Side-chain changes in a minibinder against a DUF2203 domain-containing protein

The target is a DUF2203 domain-containing protein.

Target sequence: MGLFTVAEARAELANLRETLDELVRVRADAAELAVSLTPDGDPSPLGGLPELKAAQARLDDLMTVVQQTGAELKGFAPLLIDFPAELDGVPVRLCWLEGDDDLTWYHRADIGFAGRRPLP

Starting binder sequence: GPKRIMEFTLFADGPVEDPGVRAKIEEDLELAKEAVFDYGFDEAIVTVHDESSGEITRFVVDEELNVTERR

The predicted pose of the binder on its target:
């Protein structure tokens, strides 16, 4: 897995948009199904255990698509995606959090979120 | 304001004491600690559904990175 330029990471995020939208939908389905199958849960119109297993399998597939780009999935709910990069020789992470419109933030790899800055 | 919580869900085919399940829990706990330390979440939670028993176990990572197990 190599490093991204800002332009490459933005292009990849755009290419991933449908994958990420489906991930959010299937994550919600799986959460509803899982709760419905607890002893105190109400039945779900989405179905039962077979549908939960299918949703789990789909989530695994969607997460694999993200990982195959070289991006790092750092959080599941909310989705938190880092693109490994280098700015002026300095290792950074280009950050996208679920709800962001575009890739507009980065932080130095050695400083973490506290060092988060907007991209030019 | 409300706490910012990062959540991970693990579906396991055995109890949390099983070494294979424990290994998967530790993987998610490392990401959970990163969410708190690197991304400023107030807490992160790994929820484990033991599909064989129906039990749910939660591992909560607090702002000091301490891990607490709850049933």
């Amino acid at each position: 897995m190599g490093l991204f330029t800002v332009a490459e990471a933005r292009a990849e995020l755009a290419n991933l948009r449908e994958t990420l939208d489906e991930l959010v939908r299937v994550r919600a389905d799986a959460a509803e199904l899982a709760v419905s199958l607890t002893p105190d849960g109400d039945p779900s119109p989405l179905g039962g255990l077979p549908e939960l297993k299918a949703a789990q399998a789909r989530l695994d597939d969607l997460m694999t698509v993200v990982q195959q780009t070289g991006a790092e999935l750092k959080g599941f709910a909310p989705l938190l995606i880092d693109f490994p990069a280098e700015l002026d020789g300095v290792p950074v992470r280009l950050c996208w959090l679920e709800g962001d419109d575009d890739l507009t933030w980065y932080h130095r790899a050695d400083i973490g979120f506290a060092g988060r800055r907007p991209l030019p | 304001g409300p706490k910012r919580i990062m959540e991970f869900t693990l579906f396991a085919d055995g109890p949390v004491e099983d070494p294979g399940v424990r290994a998967k829990i530790e993987e998610d706990l490392e990401l959970a600690k990163e969410a708190v330390f690197d991304y400023g979440f107030d807490e992160a939670i790994v929820t484990v559904h033991d599909e064989s028993s129906g039990e749910i176990t939660r591992f909560v990572v607090d702002e000091e990175l301490n891990v607490t197990e709850r049933r």

All structures and outcomes here are computed predictions, and none has been tested by experiment.

The first trial changes the binder's histidine 49 to valine, and with valine installed the binder is predicted to be inferior to the parent, meaning the best design so far. His49, on the second strand, only grazes target Ala34, yet the variant cannot be placed on the target with confidence. Valine may be too short to reach the helix that carries Ala34.

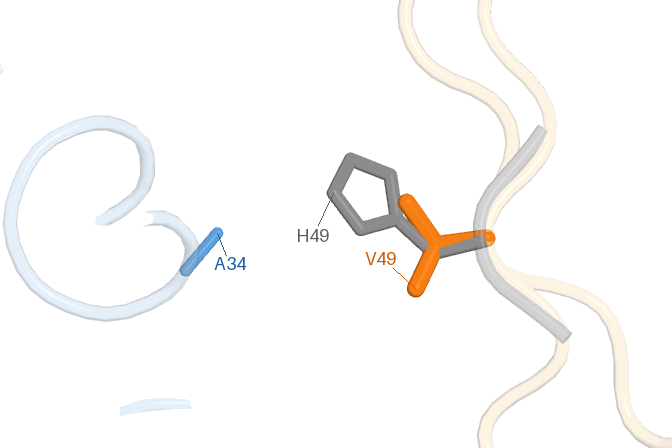
Histidine 49 to valine near target Ala34, laid onto the parent's pose, with the old side chain gray, the new one orange and the target blue. In every panel, a dashed line is a polar contact in that particular model; the discussion ignores those that don't recur across predictions.

The binder with glutamate 7 to valine is a weaker predicted hit than the parent. Glu7, on the first strand, forms a backbone-to-backbone hydrogen bond with target Ala77, while the variant has no reliable binding position. Valine has the same backbone groups, so that bond alone does not explain the loss.

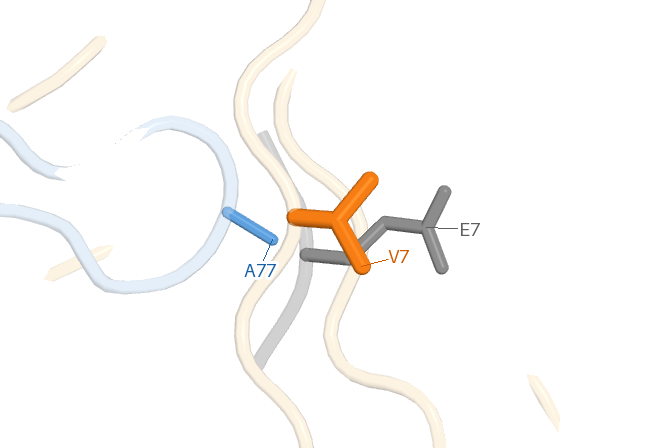
Glutamate 7 to valine, with target Ala77.

The expected effect of changing methionine 6 to tyrosine is that binding gets weaker. Met6, also on the first strand, nestles among target Gly75, Ala77, Pro78 and Leu80. With tyrosine the placement becomes uncertain, perhaps because a rigid ring cannot follow this surface as flexible methionine does.

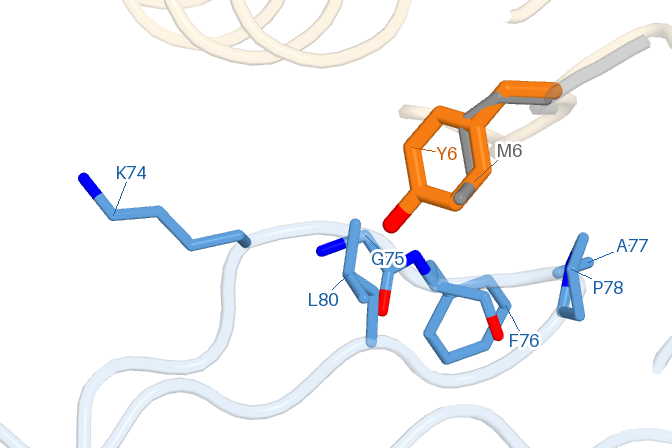
Methionine 6 to tyrosine, laid onto the parent's pose, with target Lys74 through Pro78 and Leu80.

For glutamate 34 to phenylalanine, predicted binding to the target is lower. Glu34 reaches from the binder's helix to form a salt bridge with target Lys74, and no convincing complex emerges after the change. It both removes a charge and puts a bulky nonpolar ring near charged target residues, so this trial alone cannot show that the salt bridge matters.

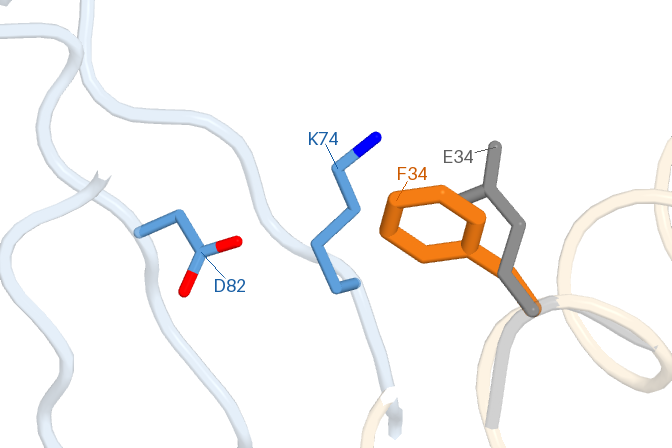
Glutamate 34 to phenylalanine, laid onto the parent's pose, with target Lys74 and Asp82.

With aspartate 38 changed to valine, the design is expected to be an inferior binder. Asp38, late in the helix, rests against target Gly112 and shares a backbone hydrogen bond with target Phe113. The variant's position is unresolved. Valine branches close to the backbone and tends to suit helices poorly, which may disturb that bond.

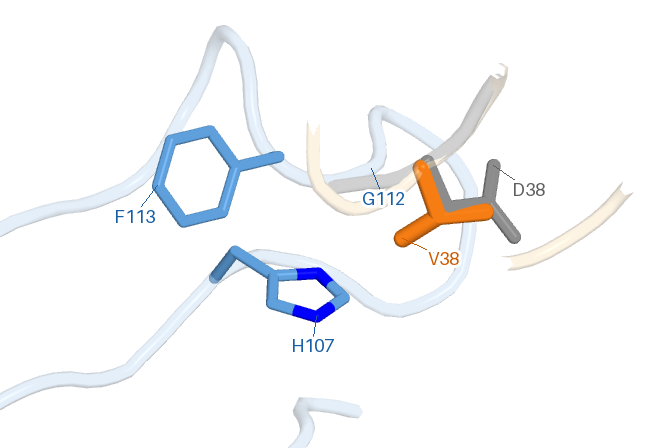
Aspartate 38 to valine, laid onto the parent's pose, with target His107, Gly112 and Phe113.

Changing leucine 31 to tyrosine gives a weaker modelled hit than the parent. Leu31 sits in the helix and leans on target Lys74, whereas the tyrosine variant finds no dependable fit. The larger ring may be hard to accommodate there.

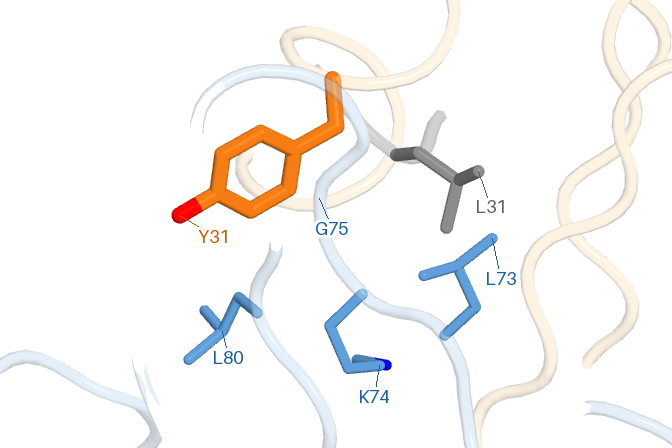
Leucine 31 to tyrosine, with target Leu73, Lys74, Gly75 and Leu80.

The predicted effect of changing phenylalanine 8 to glutamate is weaker binding. Phe8, on the first strand, covers target Gly75 and Phe76, and with glutamate the arrangement of the complex is uncertain. A carboxylate is costly to remove from water and probably a poor partner for this nonpolar patch. The starting design remains the parent.

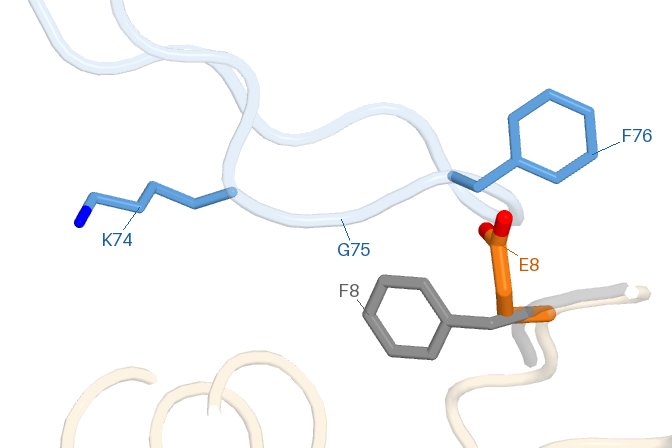
Phenylalanine 8 to glutamate, laid onto the parent's pose, with target Lys74, Gly75 and Phe76.

For phenylalanine 11 to tyrosine, computed binding to the target is higher. Either ring extends from the first strand to lie against Ala34, Leu52 and Gln56 in the target's helices. Elsewhere, binder Phe8 gains contact with target Lys74. Tyrosine keeps the aromatic packing, and its hydroxyl may suit the partly polar surroundings, though the contacts offer no clear cause. This variant becomes the parent.

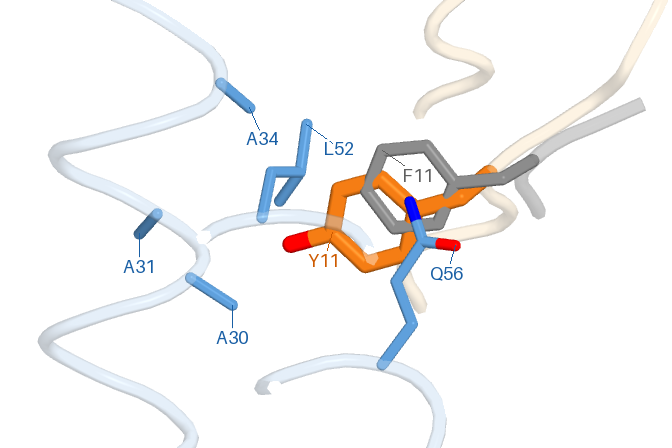
Phenylalanine 11 to tyrosine, with target Ala30, Ala31, Ala34, Leu52 and Gln56.

With threonine 9 changed to methionine, the design is predicted to be a superior binder. Thr9, on the first strand, hardly reaches target Phe76, while Met9 packs against it. A longer, nonpolar, sulfur-bearing side chain is a good partner for an aromatic ring, which plausibly explains the gain. Nearby contacts shift as well: binder Met6 meets target Phe76, and target Lys74 gains binder Tyr39 as a neighbor while losing binder Leu31. The parent now carries Met9 and Tyr11.

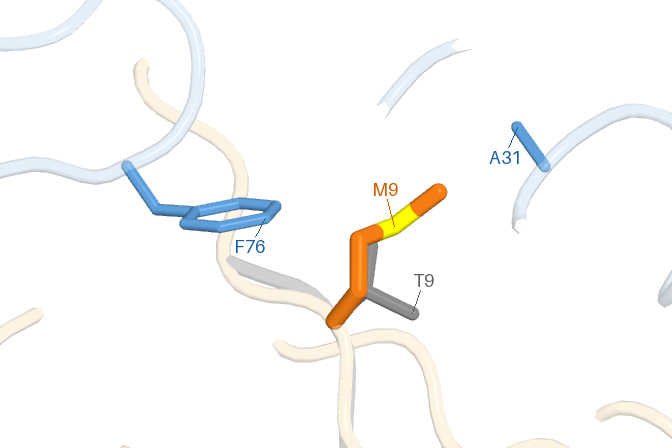
Threonine 9 to methionine, with target Ala31 and Phe76.

The binder with phenylalanine 41 to tyrosine is a far weaker predicted hit than the parent. Phe41, in a loop, lies against target Pro78. The variant docks differently, with Tyr41 touching target Gln56 and hydrogen bonding to that residue's backbone and to target Asp60. The original site may have no place for a hydroxyl. New hydrogen bonds need not signal progress when they belong to a different pose.

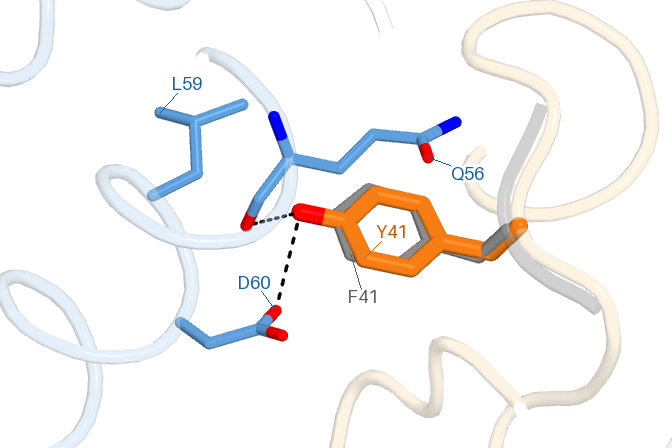
Phenylalanine 41 to tyrosine, the parent laid onto the new pose, with target Gln56, Leu59 and Asp60.

The expected effect of changing glutamate 7 to methionine is that binding weakens. Met7 keeps the backbone hydrogen bond that Glu7 makes with target Ala77, so the contacts leave the decline unexplained. Since valine also fares worse here, glutamate's charge or polarity may help indirectly.

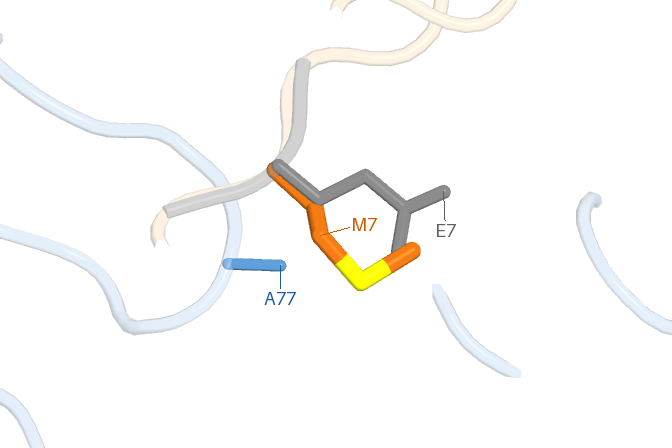
Glutamate 7 to methionine, with target Ala77.

For glutamate 34 to aspartate, predicted binding is about steady. The shorter side chain gives up the salt bridge with target Lys74 and makes no lasting contact in its place. The bridge therefore seems dispensable, and the earlier loss with phenylalanine more likely reflects bulk or nonpolar character. The parent keeps Glu34.

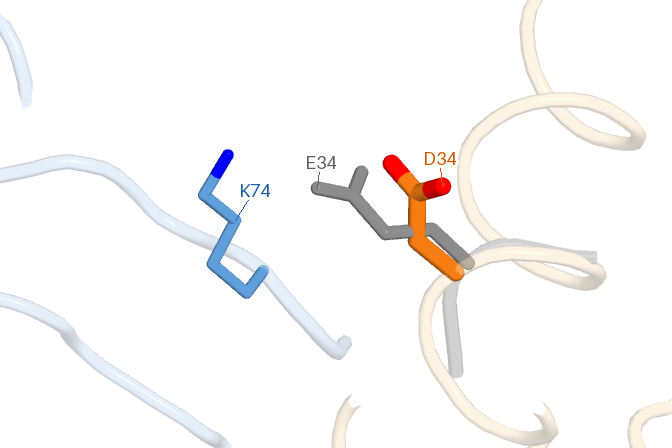
Glutamate 34 to aspartate, with target Lys74.

With arginine 4 changed to glutamate, the design is modelled as an inferior binder. Arg4, early in the first strand, brushes target Leu97 and Phe113, and Glu4 has no persistent target partner. Such faint contacts explain little, though the shorter reach or reversed charge could contribute.

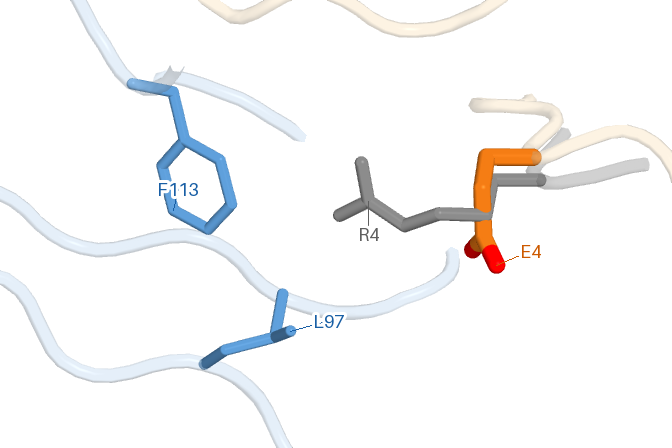
Arginine 4 to glutamate, with target Leu97 and Phe113.

Changing aspartate 38 to isoleucine gives a much weaker predicted hit than the parent. The backbone hydrogen bond from Asp38 to target Phe113 disappears, and the binder adopts another pose in which Ile38 just skims target Ala31 and Ala34. Isoleucine, like valine, is nonpolar and branched near the backbone, so both trials suggest that such residues are unsuited to this end of the helix.

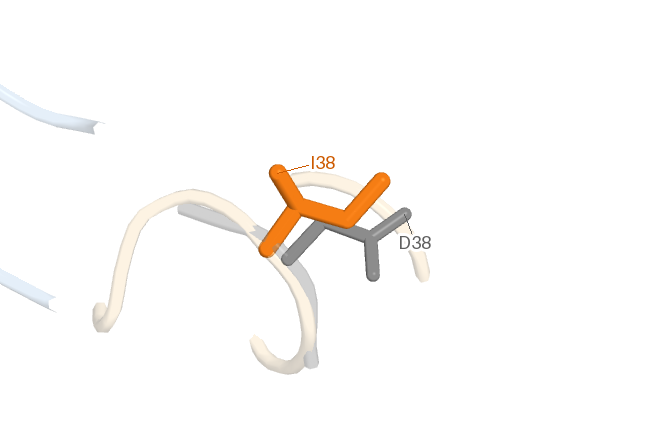
Aspartate 38 to isoleucine, the parent laid onto the new pose, with no target residue near enough to draw.

The computed effect of changing glycine 54 to lysine is that binding gets far weaker. Gly54, on the third strand, is in marginal contact with target Leu37, Thr38 and Pro39. Lys54 holds no steady contact, and binder Tyr11 loses its packing against target Ala30, Ala34 and Leu52. The position may need glycine's small size or backbone freedom for the rest of the sheet to sit properly.

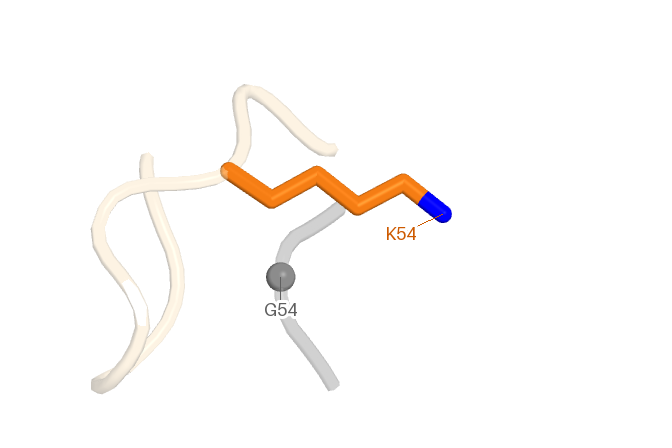
Glycine 54 to lysine, the parent laid onto the new pose, with no target residue near enough to draw.

For methionine 6 to arginine, predicted binding is far lower. In the parent, Met6 touches target Gly75, Phe76, Ala77, Pro78 and Leu80, while the variant yields no trustworthy complex. Arginine is flexible but brings a charge to a nonpolar site. Together with the tyrosine trial, this suggests a preference for a moderately sized, nonpolar side chain.

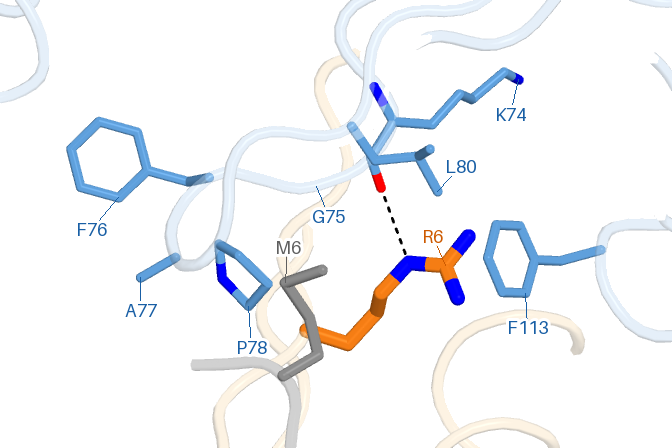
Methionine 6 to arginine, with target Lys74 through Pro78, Leu80 and Phe113.

With histidine 49 changed to phenylalanine, the design is expected to be a superior binder. In the current parent His49 rests on target Ala34 alone. Phe49 keeps that contact and extends to target Leu37 and Leu52, although binder Glu51 no longer packs against the latter. A large nonpolar ring probably fills this space between the target's helices better than polar histidine or short valine. Phe49 joins Met9 and Tyr11 in the parent.

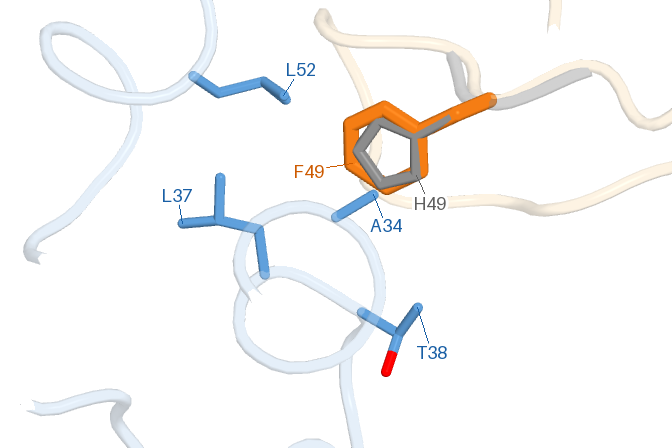
Histidine 49 to phenylalanine, with target Ala34, Leu37, Thr38 and Leu52.

The binder with tyrosine 11 changed back to phenylalanine is a weaker predicted hit than the parent. Both rings touch target Ala30, Leu52 and Gln56, but the hydrogen bond from the Tyr11 backbone to Gln56 is lost, and binder Phe49 lets go of target Leu37 and Leu52. New packing of binder Met9 on target Ala30 and Ala31, and of binder Glu34 on target Lys74, does not compensate. The lost bond does not involve the hydroxyl, so tyrosine may help by subtly altering how the sheet sits. Tyr11 stays.

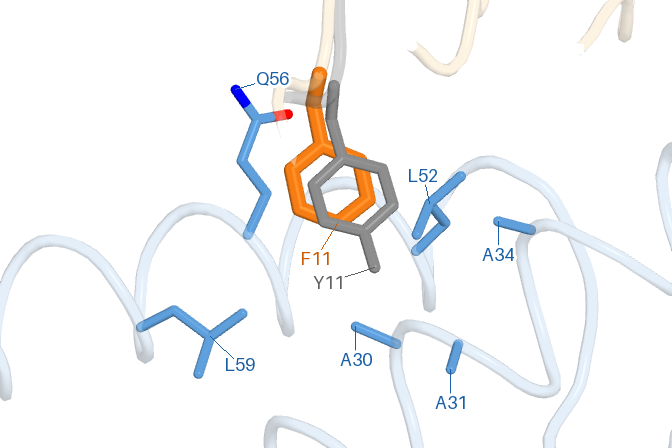
Tyrosine 11 to phenylalanine, with target Ala30, Ala31, Ala34, Leu52, Gln56 and Leu59.

The best design overall combines phenylalanine 11 to tyrosine, threonine 9 to methionine and histidine 49 to phenylalanine. It is predicted to be a far better binder than the starting design, and its interface is modelled with confidence.

Final binder sequence: GPKRIMEFMLYADGPVEDPGVRAKIEEDLELAKEAVFDYGFDEAIVTVFDESSGEITRFVVDEELNVTERR

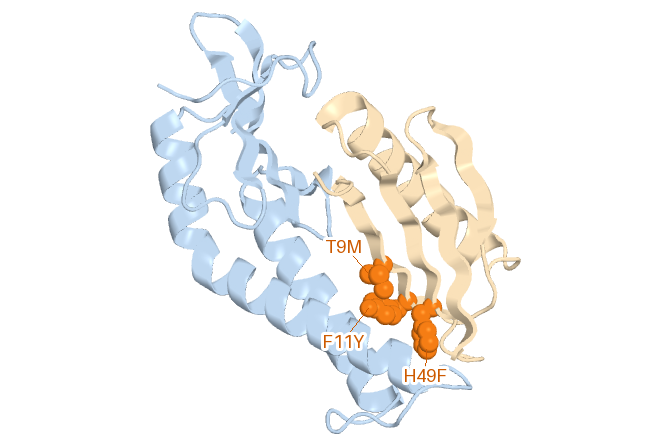
The final complex, with the target pale blue, the binder pale orange and the changed side chains Met9, Tyr11 and Phe49 as orange spheres.

The predictions favor a binder that covers two largely nonpolar areas of this target. One runs from target Lys74 to Leu80, where the binder's first strand makes a backbone hydrogen bond to target Ala77. The preferred binder residues there are flexible methionines at 6 and 9, phenylalanines at 8 and 41, and glutamate at 7. The other lies on the target's helices, around Ala30, Ala34, Leu37, Leu52 and Gln56, and favors aromatic rings from the binder: tyrosine at 11 and phenylalanine at 49.

Polar contacts border these areas. Binder Asp38 holds a backbone bond to target Phe113 and is preferred over both replacements tried, while position 34 accepts either acidic residue. In the final model binder Tyr39 hydrogen bonds to target Asp82, and binder Asp13 and Glu51 pair with target Lys53, though no trial tests their importance.

On the binder, the predictions argue against charge at 6 or 8, tyrosine at 6, 31 or 41, a small branched residue at 49, and the nonpolar replacements tried at 7, 34 and 38. They also favor keeping Arg4 and Gly54. What they reward is fuller packing against the target's nonpolar surfaces with the existing pose preserved.